A leucine, the second of an adjacent pair in a loop, lay at the heart of the site on this target, a DUF2147 domain-containing protein from Pseudomonadota. The binder was a 123-residue nanobody, numbered sequentially along its chain rather than by an antibody scheme.

Target sequence: MLLTWAPHAVQAAQAAQAHGLWRSADQRAVIAFAPCHDRAEQLCGTIAWDADAGTPADTCGVLIARLKRHDGEAWRDGWAYDPRSHKHYKAVLRVQQDTLNLRAFIGTELLGETEEMKRVSQLPPGCAAQP

Starting binder: QVQLVESGGGLVQAGGSLRLSCAASGRTSSIHAQGWFRQAPGKERESVAAIERYDGKTHYADSVKGRFTISRDNSKNTVYLQMNSLKPEDTAVYYCAALTVDPDRPFDMEYYWGQGTQVTVSS

This is the structural model for those sequences.
């Protein structure tokens, strides 16, 4: 039995691997990656849970990443925002199994750092409800 | 706390060559990557070349591939940009940059910049 894969179908499946809930490397946030509401072909990352919820440092609901196109390997042509430092970076996002790597950089990826996030199936207990 | 000192800029005719140097001092052990950017009048600063400190991986802008070479002298904490086959379009202020990563704070990137050196390529 031979299975043939259309390039478009494989690329769409690869792009969708980023969707879901992802715990930040410092474990203080969960990011939801999903199609952008205004541009469904783009990928948006929003803080869905924050360890500082209910305090002035609460970042729930903040849009921290947008990636504009998937090339079959990675989400590219994007930006990332760090709400703690208020700094913006260019971004590339890659998924391998249950690991999401968000690379933030200036100029080229080599002048940057990667945040490794792990897939989670549910928000942590005690999170504030946000739509 | 990294200081970058650039040298080697100047005026050169099209087709010529120039070598830029960037000497790093201070907390150089925290440098993770270094690179060269350039800014022409009325344009945004753009990446030209970059090199990772430990594995030596490099990246070049498409407009300079095959003409420019970035390299690092590990013993001198110095990064070079060899620029060959120069074109008038390469005229810009060239900036050296260094990225440090703070091991005490995850994802706390800091970028350090040199003062810039003028490269002018005459036709």
């Amino acid at each position: 039995m031979l299975l043939t894969w259309a390039p478009h179908a494989v690329q769409a499946a690869q792009a969708a691997q980023a969707h879901g809930l992802w715990r930040s490397a410092d474990q203080r946030a969960v990011i939801a990656f999903a199609p952008c509401h205004d541009r469904a072909e783009q990928l948006c990352g929003t803080i869905a849970w924050d360890a500082d919820a209910g305090t002035p440092a609460d970042t729930c609901g903040v849009l921290i990443a947008r990636l504009k196109r998937h090339d079959g390997e990675a989400w590219r042509d994007g930006w990332a925002y760090d709400p703690r430092s208020h700094k913006h970076y260019k971004a590339v996002l890659r998924v391998q199994q249950d690991t999401l790597n968000l690379r933030a950089f200036i100029g080229t990826e080599l002048l940057g750092e990667t945040e490794e996030m792990k897939r989670v199936s549910q928000l942590p207990p005690g999170c504030a409800a946000q739509p | 706390q990294v200081q970058l000192v650039e040298s080697g800029g100047g005026l050169v005719q099209a087709g010529g060559s120039l070598r830029l140097s960037c000497a790093a001092s201070g907390r150089t052990s925290s440098i993770h990557a270094q690179g060269w950017f350039r800014q022409a009048p009325g344009k945004e600063r753009e990446s030209v070349a970059a090199i990772e400190r430990y594995d030596g991986k490099t990246h070049y802008a498409d407009s300079v591939k095959g003409r420019f070479t970035i390299s690092r002298d590990n013993s001198k904490n110095t990064v070079y940009l060899q620029m060959n086959s120069l074109k008038p379009e390469d005229t810009a202020v060239y900036y050296c940059a260094a990225l440090t990563v703070d091991p005490d704070r995850p994802f706390d990137m800091e970028y350090y910049w040199g003062q810039g050196t003028q490269v002018t390529v005459s036709s």

All structures and outcomes here were computed, and none was tested experimentally.

At the start, binder framework residues F37 and S47 and part of CDR2 covered the target loop spanning I106 to L111. CDR3 also touched that loop and reached target strand residues K87, Y89 and E113 to E115. Each candidate changed the best binder so far, called the parent sequence, and was compared with it.

Candidate 1, K57->S + T100->G + F107->Y + E110->Y, was expected to weaken the complex greatly. In the parent, binder K57 had rested on target L110, binder F107 on target A25 and E113 to E115, and binder E110 had formed a salt bridge with target K87. No reliable pose emerged, and no single change could be blamed.

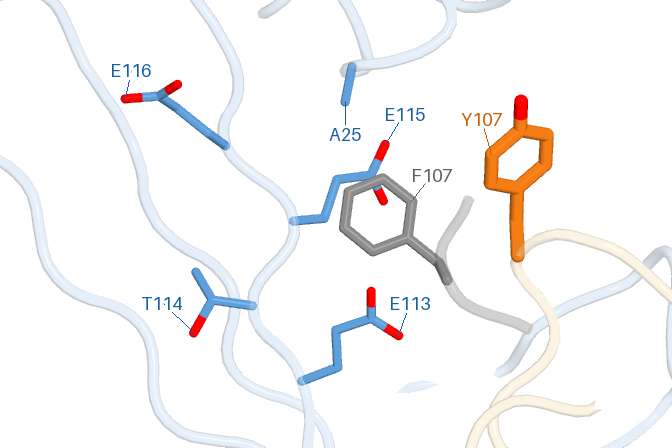
F107->Y overlaid on the parent pose near target A25 and E113 to E116, with the old side chain gray, the new one orange and target residues blue. The close-ups each come from a single predicted structure, whose polar contacts are dashed; the discussion ignores those that don't recur across predictions.

Scoring placed candidate 2, A33->E + A50->V + H59->L + D108->Q, far below the parent sequence in predicted binding. Binder A33 and A50 had faced the target's leucine pair, and binder H59 had hydrogen-bonded to target T108. The model could not place this variant with confidence; added charge or bulk beside the leucines may have contributed.

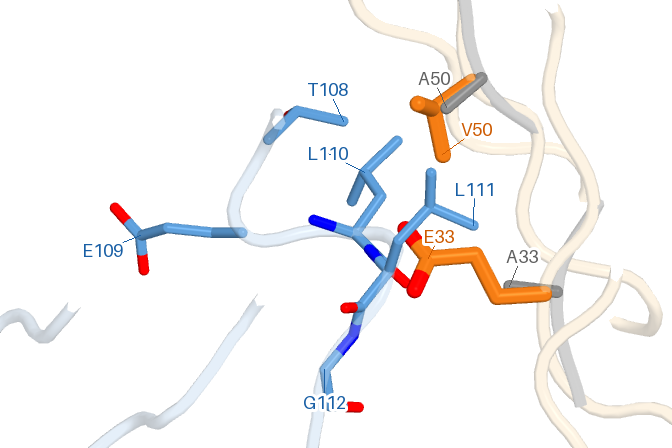
A50->V and A33->E overlaid on the parent pose near target L110 and L111.

The binder with M109->Y, candidate 3, was predicted to underperform the parent sequence badly. This CDR3 methionine had nestled among target Y89, A104, G112 and E113. A rigid ring probably fitted there less well than a flexible chain, though no dependable pose confirmed this.

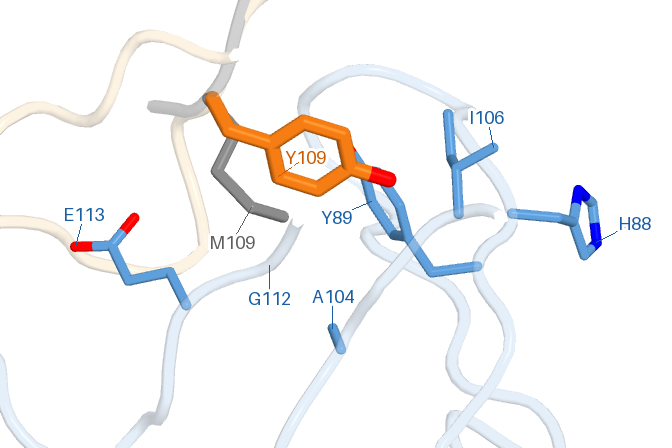
M109->Y overlaid on the parent pose near target Y89, A104, G112 and E113.

Predicted affinity fell sharply with candidate 4, E52->F. The CDR2 glutamate had lain against target L110, and its replacement left the pose uncertain. Despite that hydrophobic neighbour, the position may have needed less bulk, or a negative charge near target R103.

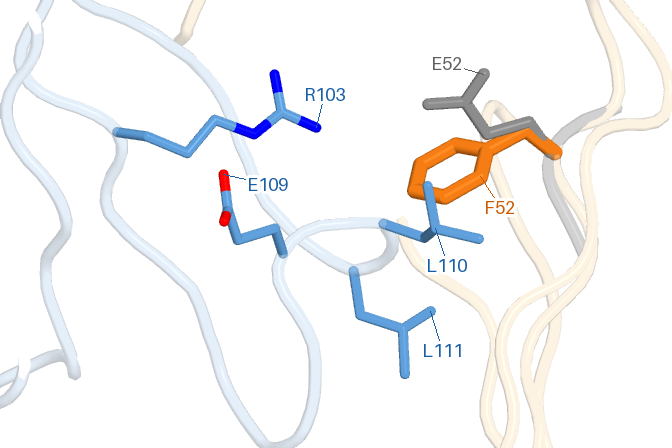
E52->F overlaid on the parent pose near target R103 and L110.

Candidate 5, F107->Q, was expected to give a much weaker complex. The CDR3 phenylalanine had covered target A25 and E113 to E115, with a backbone hydrogen bond to E113. No trustworthy pose remained, suggesting that a neutral amide could not make up for the ring's packing.

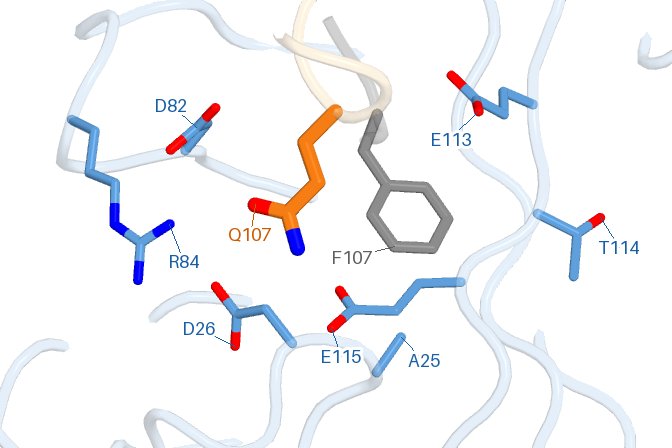
F107->Q overlaid on the parent pose near target A25 and E113 to E115.

Candidate 6, A33->G + T58->D + E110->Y + Y111->F, ranked below the parent sequence in predicted binding. Binder position 110 lost its salt bridge with target K87. Binder F111 still lay against target Y89, I106 and L111 but, lacking a hydroxyl, no longer bonded to the L111 backbone. These losses could not be weighed separately.

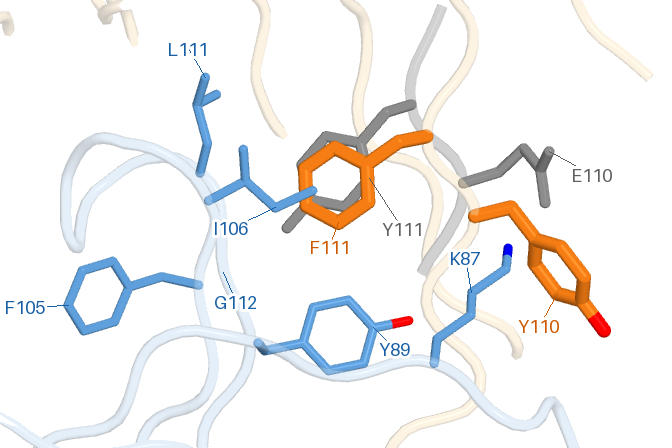
Y111->F and E110->Y near target K87, Y89, I106 and L111.

With P103->Y + P106->G + F107->R + D108->V, candidate 7 was predicted to outbind the parent sequence, and it became the new parent. Neither CDR3 proline had held a steady contact. Now binder Y103 hydrogen-bonded to target E113, and binder R107 traded the phenylalanine's broad packing for a salt bridge with that glutamate. The binder's G106 backbone bonded to target R84, which binder V108 also touched. Better pairing with the acidic strand plausibly helped, but the credit belonged to the whole set.

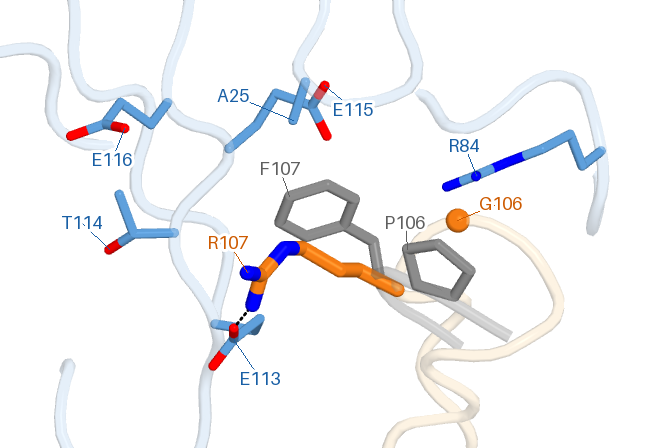
F107->R and P106->G near target R84 and E113 to E115.

Computed affinity decreased steeply for candidate 8, H59->F + L99->N + Y103->P + G106->R. The binder's hydrogen bonds from position 59 to target T108, from 103 to target E113 and from 106 to target R84 disappeared. New links from binder N99 to the target G112 backbone and from binder R107 to target E115 apparently did not compensate.

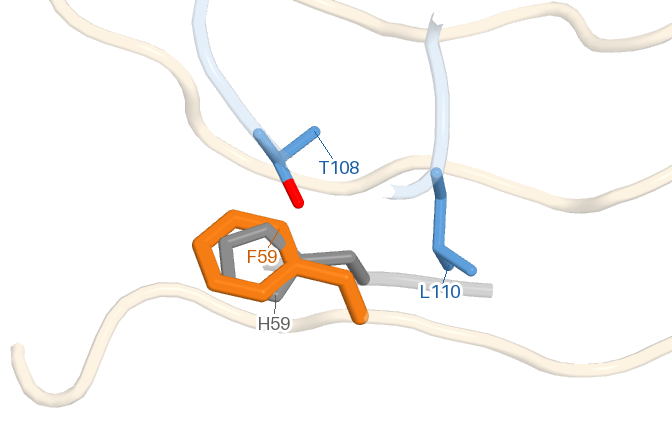
H59->F near target T108 and L110.

Candidate 9, A33->L, was expected to weaken the complex severely. The small CDR1 alanine had sat against target L111, and with leucine the model settled on no convincing pose. There was probably too little room for the larger side chain.

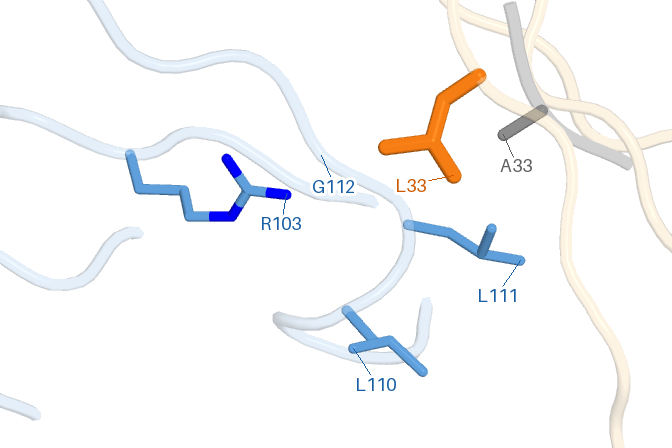
A33->L near target L110, L111 and G112.

Scoring put candidate 10, K57->S + Y103->P + R107->Y + V108->I, below the parent sequence in modelled binding. Binder S57 still touched target L110, but binder Y107 and I108 only grazed the target. Both the hydrogen bond from position 103 and the salt bridge from 107 to target E113 were gone, a likely source of the decline.

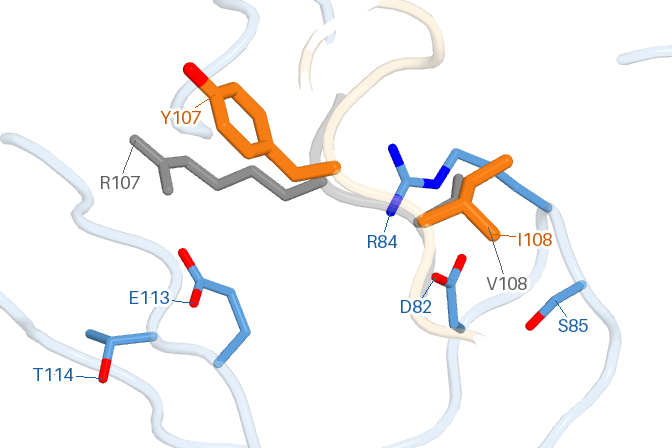
R107->Y and V108->I near target R84 and E113.

The binder with H32->Y, candidate 11, was predicted to outbind the parent sequence and replaced it. The CDR1 histidine had made no lasting contact, whereas tyrosine lay against target G112 and E113, perhaps because glycine left room for its ring. The pose also shifted. Binder F37 and S47 moved onto target T108, and the backbone of binder R105 bonded to that of target S85, so the gain may have been partly indirect.

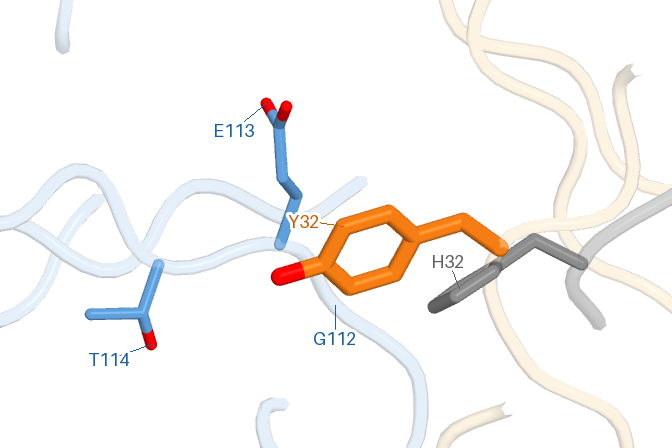
H32->Y near target G112, E113 and T114.

Predicted affinity dropped heavily with candidate 12, Q34->M + R53->W + T100->L + Y103->P, and the pose became uncertain. Of these binder residues, only Y103 had engaged the target firmly, at E113. Its removal was one possible cause, though the other changes could have disturbed the loops.

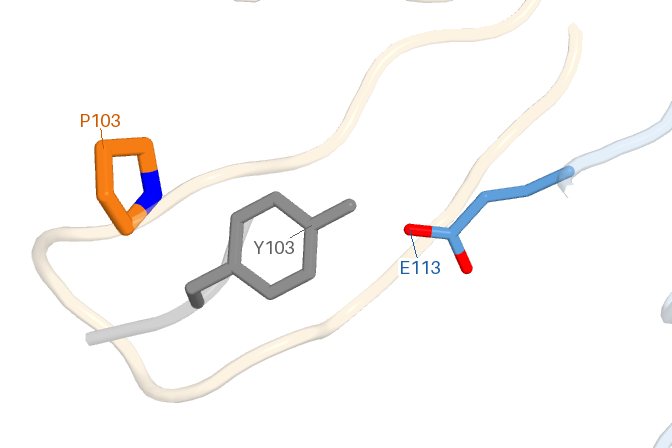
Y103->P overlaid on the parent pose near target E113.

Candidate 13, A33->S + Y54->S + R107->F + V108->N, was expected to weaken the complex. Binder F107 kept the backbone bonds to target D82 and S85 but lacked the arginine's salt bridges with target E113 and E115. Binder S33 and N108 gained hydrogen bonds to target G112 and K87, respectively, while binder Y32 slipped off G112. The lost charge pairing may have outweighed those gains.

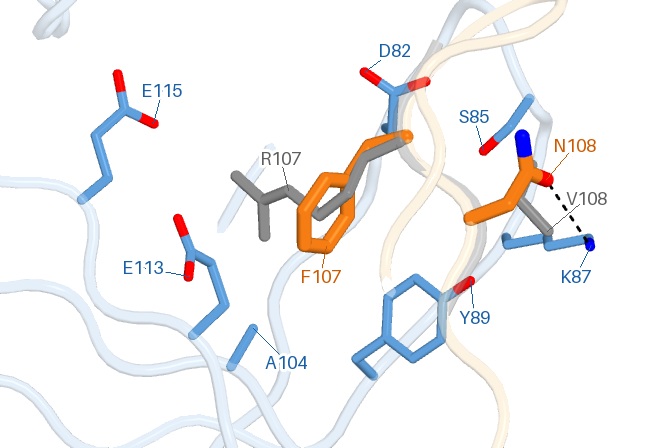
R107->F and V108->N near target D82, K87, E113 and E115.

Candidate 14, L99->I, fell far below the parent sequence in predicted binding. The CDR3 leucine had touched target L111 and G112, whereas isoleucine reached only L111. Branching closer to the backbone may have spoiled a snug fit, although the contacts hardly explained so large a drop.

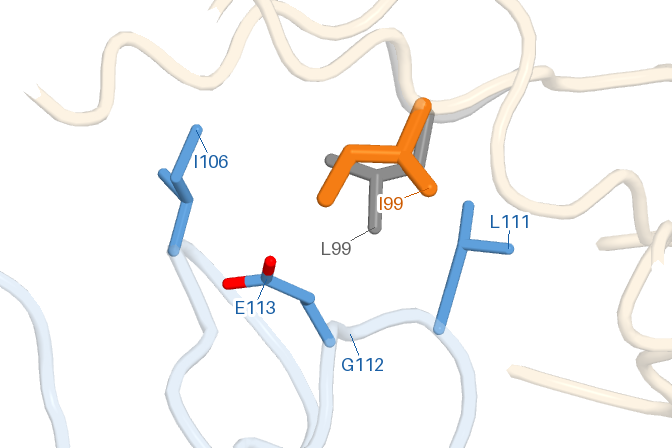
L99->I near target L111 and G112.

The binder with Y111->Q, candidate 15, was predicted to roughly match the parent sequence, which was kept. The CDR3 tyrosine had rested on target I106 and L111 and bonded to the backbone of target G107, T108 and L111. Glutamine retained only the L111 packing, and binder R105 and R107 lost some links too. The contacts did not explain this tolerance.

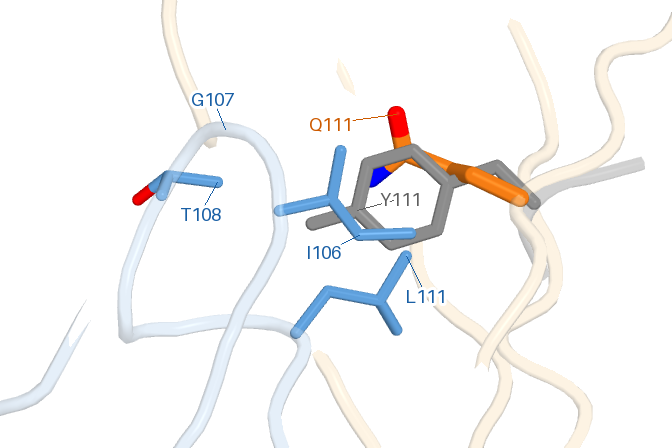
Y111->Q near target I106, G107, T108 and L111.

Computed affinity decreased markedly for candidate 16, Y32->H + G35->I + L99->G + M109->I. The binder adopted a different pose. Its position 32 left target G112 and E113 for H88, position 99 lost contact, and position 109 moved from target A104 and I106 toward H88 and K90. Removing several supports while enlarging binder position 35 probably displaced it.

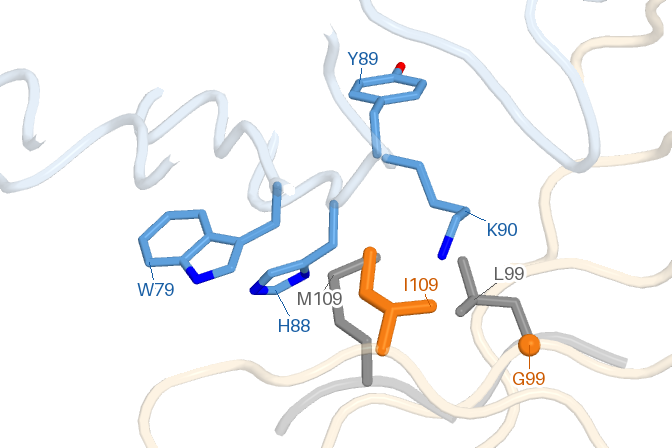
M109->I and L99->G near target H88, Y89 and K90, with the parent binder overlaid on the new pose.

The best design overall was candidate 11, carrying H32->Y + P103->Y + P106->G + F107->R + D108->V. Its predicted binding was far better than the starting binder's, with moderate confidence in the interface.

Final binder: QVQLVESGGGLVQAGGSLRLSCAASGRTSSIYAQGWFRQAPGKERESVAAIERYDGKTHYADSVKGRFTISRDNSKNTVYLQMNSLKPEDTAVYYCAALTVDYDRGRVMEYYWGQGTQVTVSS

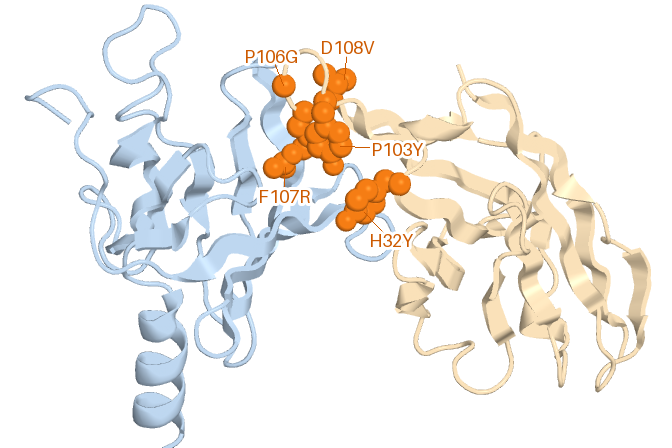
The whole final complex, with the target pale blue, the binder pale orange and side chains differing from the start as orange spheres.

The predictions favored a close fit around target L110, L111 and G112, supplied by binder F37, S47, H59, a small residue at 33 and leucine specifically at 99. They also favored tyrosine at binder 32 against target G112 and E113, flexible methionine at 109 against target Y89, A104 and I106, and glutamate at 52, which finally paired with target R103. Target E113 and E115 appeared to suit a hydrogen-bond donor at binder 103 and a positive charge at 107, although Y103 and R107 were never tested singly. Binder 111 tolerated glutamine despite the tyrosine's contacts. The predictions argued against leucine at binder 33, aromatic rings at 52 or 109, isoleucine at 99 and, in the starting loop, glutamine at 107.